Student: How can a minibinder hold a site that mixes exposed hydrophobic side chains, acidic groups and bare backbone? The target is a MoaD/ThiS family protein from Streptomyces.

Target sequence: MPPDVHVVVPEFLFGGHLLSGNGEPVNAADLEQLRTLLNLRHSPAAARLWDESGTVRRNVIVVRNGELVPRTEHALLRFDDGDEIEFVLQFAGG

Starting binder: SEEERVERYKRAHRRLLRRFPVSPKRRKVMNSLEEHLDEDPSLFMAMVDYFVTKVKLSREELEEAYRIMEEEGVPEDILEYVRRQIERR

Tutor: It has to cover the greasy parts while giving the polar groups partners. At the start, binder helix 2 lies along target Val63 and the loop from Asn65 to Leu68, while helix 3 meets target Ile61 and the stretch from Glu86 to Phe91. All structures and binding changes here are computed predictions, not laboratory measurements. Each trial mutates the incumbent, the best binder so far.

Student: Would Val29Ile with Ala46Met bind better or worse than the starting design?

Tutor: Far worse, by prediction. Val29 sat against target Val63 and Gly66, and Ala46 against target Gln90. Both grow, so crowding is plausible, but the variant has no reliable pose to inspect.

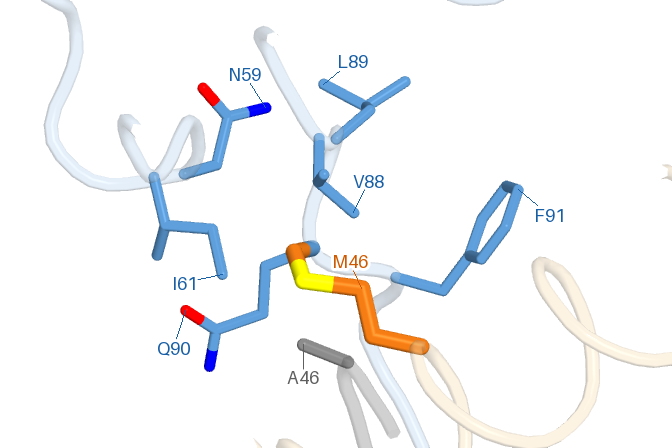
Ala46Met near target Ile61, Val88 and Gln90, with old side chains gray, new ones orange and target residues blue. Throughout, dashed lines are the polar contacts of just the one model drawn; the text goes by what most predictions agree on, which may be fewer bonds.

Student: Do Leu33Trp, Met45Phe and Arg84Leu improve binding?

Tutor: No, predicted binding declines sharply. Leu33 rested on target Ile61 and Leu68, Met45 on target Phe91, and Arg84 grazed the target's tail. The aromatic rings may not fit, though the new pose is too uncertain to tell.

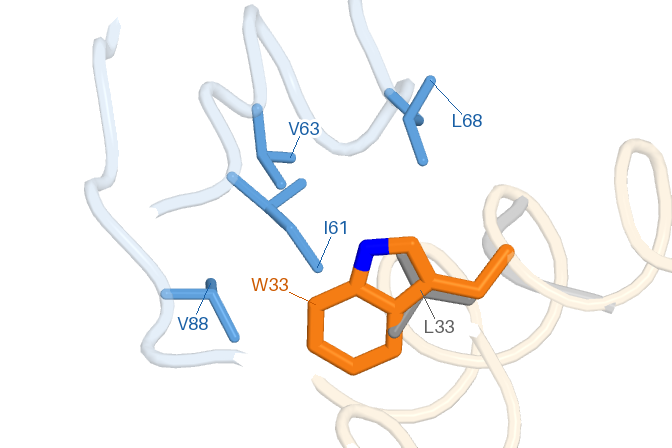
Leu33Trp laid onto the earlier pose, near target Ile61, Val63, Leu68 and Val88.

Student: Do Asp49Asn and Glu80Arg tend to improve or spoil binding?

Tutor: They greatly improve it in the model, and both carry forward. Asp49 hardly reached target Leu89, whereas Asn49 hydrogen-bonds to its backbone; an amide can donate a bond where a carboxylate cannot. Position 80 has no lasting contact either way, but shedding negative charge may suit this acidic site. Binder Lys54 also gains a salt bridge to target Glu86.

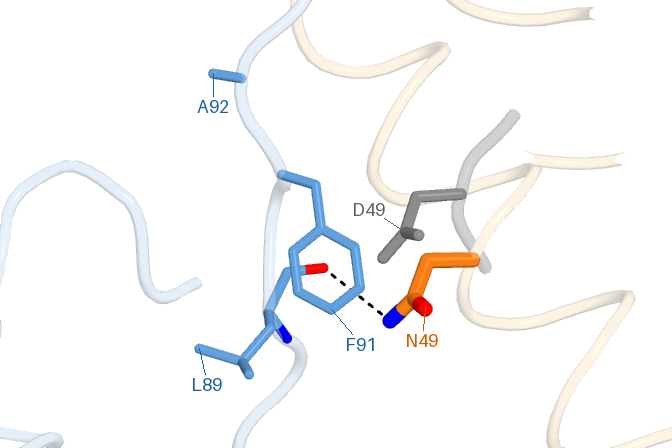
Asp49Asn beside target Leu89, Phe91 and Ala92.

Student: Would Lys28His, Lys54Glu and Tyr81Leu hurt the binder's grip?

Tutor: Yes, it is expected to weaken greatly. His28 loses lysine's hydrogen bond to the backbone of target Asn65 and its salt bridge to target Glu67. Glu54 gives up target Glu86 and sits near the like charge of target Glu11. These losses probably outweigh Leu81's new contact with target Phe91.

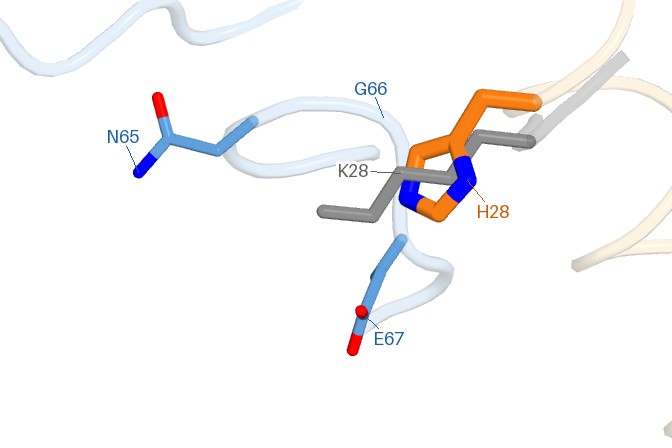
Lys28His beside target Asn65, Gly66 and Glu67.

Student: Are His36Trp, Tyr50Met and Asp77Asn better or worse than the incumbent?

Tutor: Worse, as modelled. Trp36 adds target Pro70 to histidine's contact with target Leu68, and Asn77 reaches target Gly93. But Tyr50 covered target Glu86 and Val88, while Met50 covers only Val88, and binder Lys54 loses its bridge. Added contacts need not compensate for lost ones.

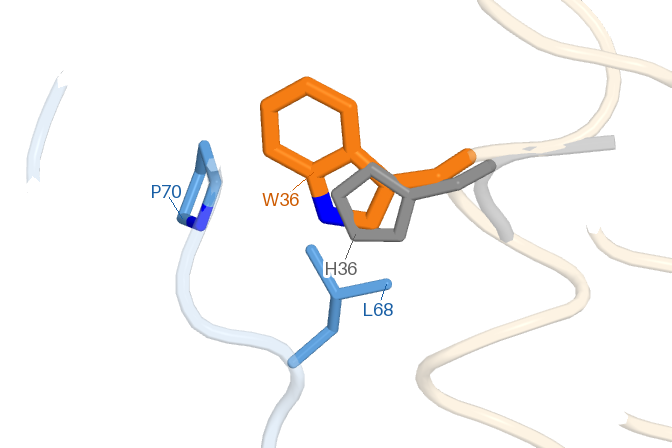
His36Trp beside target Leu68 and Pro70.

Student: Does binding improve with Ser42Pro and Tyr50Arg?

Tutor: No, computed binding falls steeply. Pro42 keeps a backbone hydrogen bond to target Gln90 but loses serine's side-chain bond. Arg50 pairs with target Glu86 and leaves Val88. Binder Lys54's bridge and Asn49's hydrogen bond also vanish, so the new ion pair seems a poor trade.

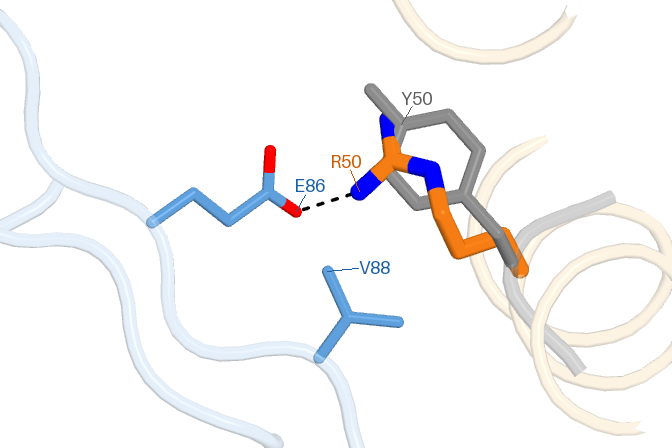
Tyr50Arg beside target Glu86 and Val88.

Student: Do Leu43Ile, Ala46Gly and Ile78Val help or spoil binding?

Tutor: They are predicted to help, and all join the incumbent. Ile43 keeps target Ile61 but leaves Leu68. Gly46 only skims the surface where alanine pressed on target Gln90. Val78 newly meets target Phe91, and binder Leu33 regains target Ile61. Less bulk may let the helices settle, though no single mutation can claim the gain.

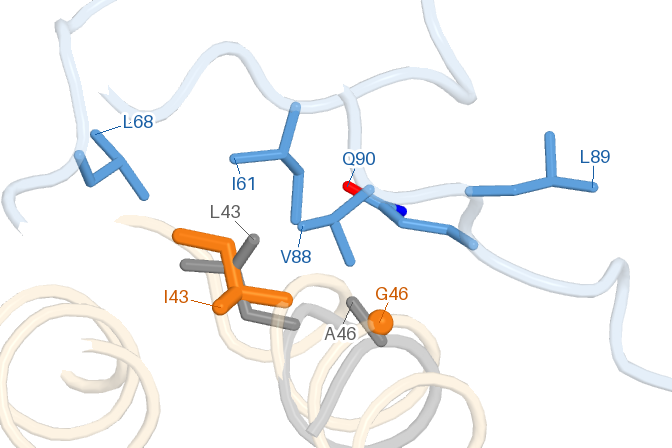
Leu43Ile and Ala46Gly near target Ile61, Leu68, Val88, Leu89 and Gln90.

Student: Would Val48Trp, Tyr50Lys and Val78Ile loosen the hold?

Tutor: Yes, greatly, the model suggests. Val48 and Val78 both touched target Phe91, and neither larger replacement does so steadily. Lys50 keeps tyrosine's contacts and pairs with target Glu86, but binder Lys54 loses that partner, perhaps through competition.

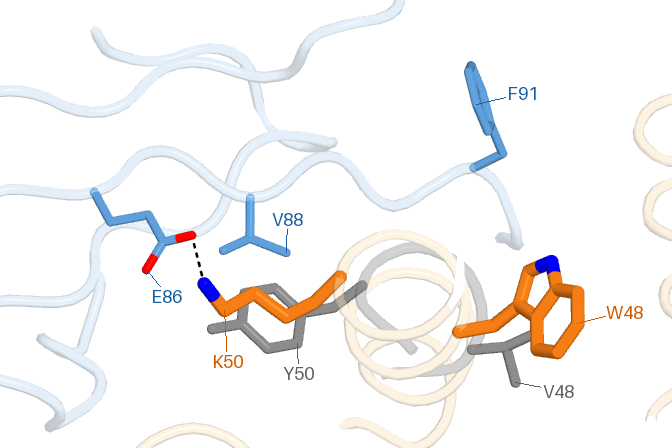
Tyr50Lys and Val48Trp near target Glu86, Val88 and Phe91.

Student: Would Ser42His, Asn49Phe and Lys56Tyr bind better or worse?

Tutor: Worse, by prediction. His42 loses serine's hydrogen bonds to target Gln90, and Tyr56 loses a salt bridge to target Glu11. Phe49 lies against target Phe12, Leu89 and Phe91 but cannot make asparagine's backbone bond. The extra packing apparently fails to repay the combined polar losses.

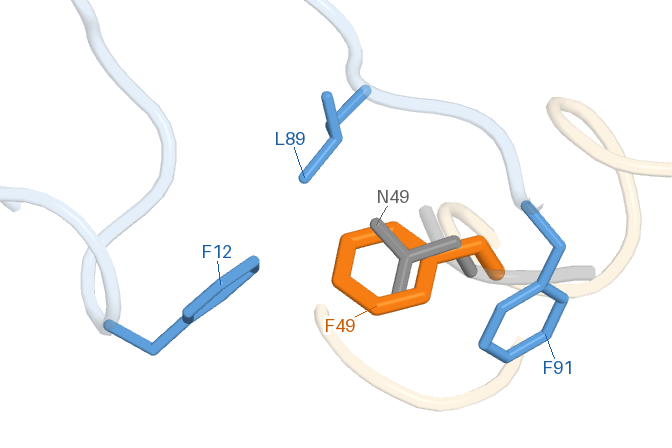
Asn49Phe among target Phe12, Leu89 and Phe91.

Student: Is binding improved by Leu33Val and Tyr50Leu?

Tutor: No, it declines sharply in the prediction. The shorter Val33 leaves target Ile61 and scarcely reaches Leu68. Leu50 keeps target Val88 but leaves Glu86, and binder Lys54's bridge breaks again. Both side chains may be too small to cover their patches.

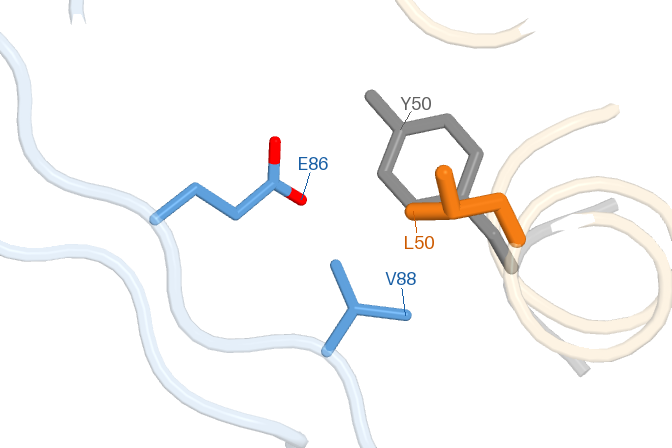
Tyr50Leu beside target Glu86 and Val88.

Student: Which way do Glu35Arg, Met45Lys and Met47Leu tend to move binding?

Tutor: Toward improvement, as computed, so all are kept. Glu35 had no steady partner, while Arg35 forms a salt bridge with target Glu67, which binder Ser32 now hydrogen-bonds too. Lys45 preserves methionine's packing on target Gln90 and Phe91, and position 47 stays off the interface. The charge reversal is a plausible cause, but it is not isolated.

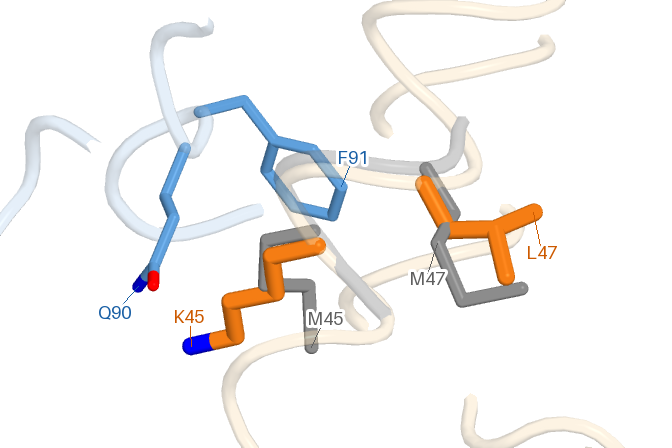
Met45Lys and Met47Leu with target Gln90 and Phe91.

Student: Would Gly46Ile, Asp77Pro and Val78Thr hurt the grip?

Tutor: Yes, the predicted weakening is large. Ile46 presses on target Ile61, Val88 and Gln90, which glycine only skimmed, but binder Leu33 and Ile43 both lose target Ile61. It may wedge the surfaces apart. Thr78 retains target Phe91, while Pro77 drops a faint contact with the target's tail and could distort helix 5.

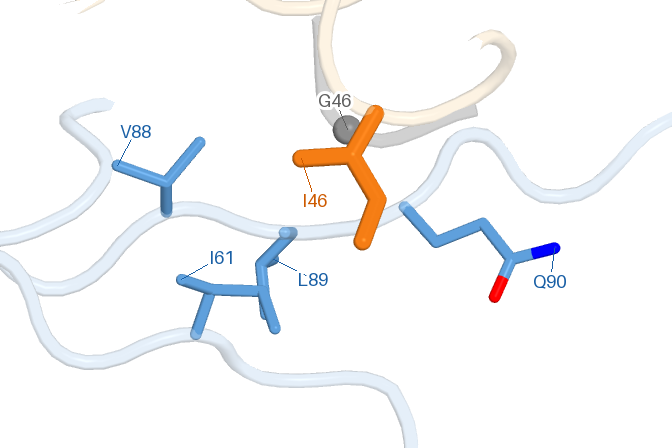
Gly46Ile against target Ile61, Val88, Leu89 and Gln90.

Student: Are Arg35Lys, Asp77Glu and Arg80Tyr better or worse than the incumbent?

Tutor: Neither; they are predicted to be about the same, so the incumbent stays. Lys35 loses the bridge to target Glu67, the longer Glu77 settles on target Gly93, and Tyr80 loses a glancing touch with target Gly94. That bridge may be dispensable, or its loss offset.

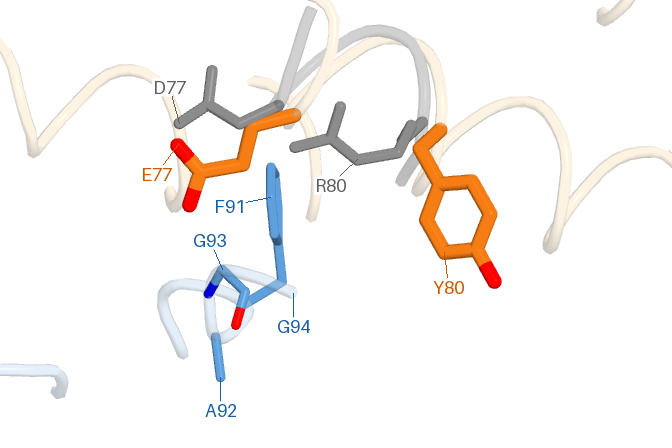
Asp77Glu and Arg80Tyr with target Phe91, Ala92, Gly93 and Gly94.

Student: Do Val29Leu, Asn49Arg and Asp77Glu improve binding?

Tutor: No, modelled binding is on a par, and none is kept. Leu29 holds target Val63 and trades Gly66 for Val88. Arg49 exchanges the backbone bond for packing on target Phe12, Leu89 and Phe91, and Glu77 again meets target Gly93. Asparagine's bond therefore looks replaceable in this setting.

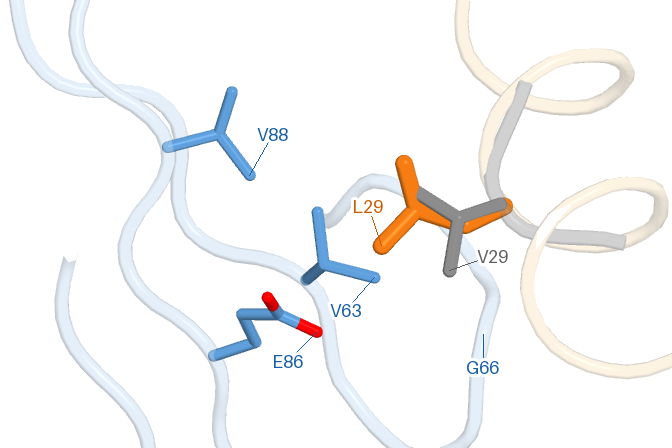
Val29Leu near target Val63, Gly66, Glu86 and Val88.

Student: Do Ser32Ala, Arg35Leu and Arg80Leu tend to help or spoil binding?

Tutor: They tend to spoil it, by prediction. Ala32 lacks the hydroxyl that bonded to target Glu67 and the backbone of Leu68. Leu35 cannot pair with Glu67, and Leu80 makes no steady contact. Binder Lys28, Val29 and Leu33 also lose packing, suggesting that helix 2 loosens along the target loop.

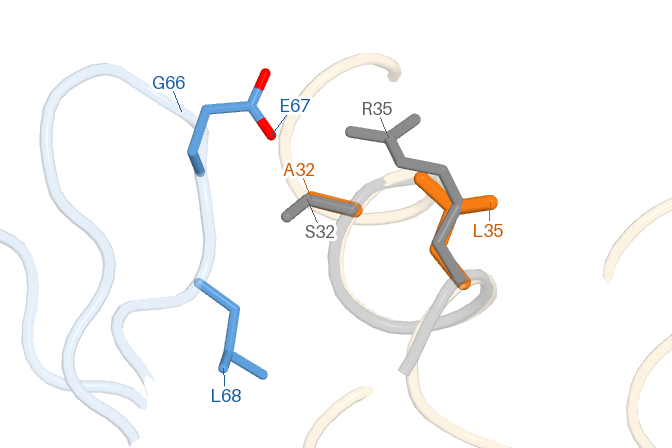
Ser32Ala and Arg35Leu beside target Gly66, Glu67 and Leu68.

Student: Would Lys28Tyr, Ile43Asn and Arg84Asn weaken the grip?

Tutor: Yes, it is expected to weaken. Tyr28 swaps the backbone bond to target Asn65 for a bond to Glu67, which binder Ser32 and Arg35 stop bonding to. Polar Asn43 largely withdraws from target Ile61 and Leu68, a patch that probably prefers isoleucine's hydrocarbon. Asn84 loses only a light touch on the target's tail.

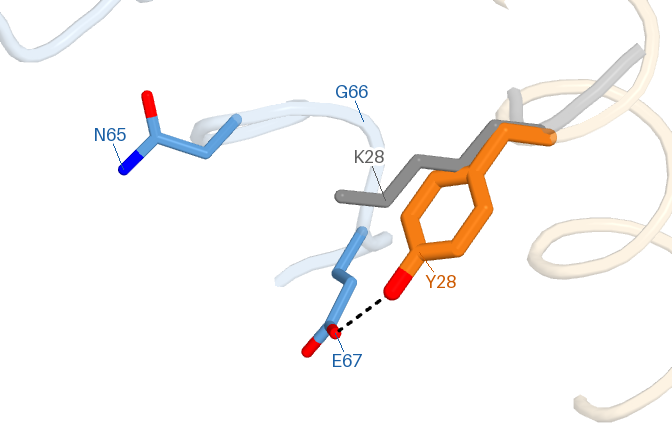
Lys28Tyr beside target Asn65, Gly66 and Glu67.

Student: Which design comes out best overall?

Tutor: The one carrying Glu35Arg, Leu43Ile, Met45Lys, Ala46Gly, Met47Leu, Asp49Asn, Ile78Val and Glu80Arg. It is predicted to bind far better than the start, with a confidently modelled interface.

Final binder: SEEERVERYKRAHRRLLRRFPVSPKRRKVMNSLERHLDEDPSIFKGLVNYFVTKVKLSREELEEAYRIMEEEGVPEDVLRYVRRQIERR

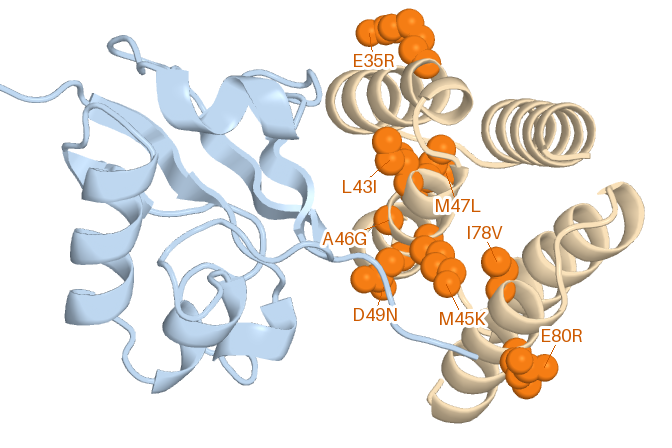
The whole final complex, with the target pale blue, the binder pale orange and side chains that differ from the start as orange spheres.

Student: So what does this target want from a binder?

Tutor: With the caution that the mutations came in groups, the predictions favor medium-sized hydrophobic side chains at binder positions 29, 33 and 43 over target Val63, Ile61 and Leu68, and valines at 48 and 78 against target Phe91. They favor very little bulk at 46 and tyrosine at 50 over target Val88; every variant replacing that tyrosine fares worse.

Around this core, they favor binder Lys25, Arg35 and Lys54 facing target Glu84, Glu67 and Glu86, although lysine at 35 is tolerated. Binder Lys28, Ser32 and Asn49 supply hydrogen bonds to the target's backbone, with arginine an apparent alternative at 49. The predictions discourage filling position 46, putting tryptophan at 33 or 48, placing acids near the target's glutamates, and stripping the polar groups that hold helix 2 to the target loop.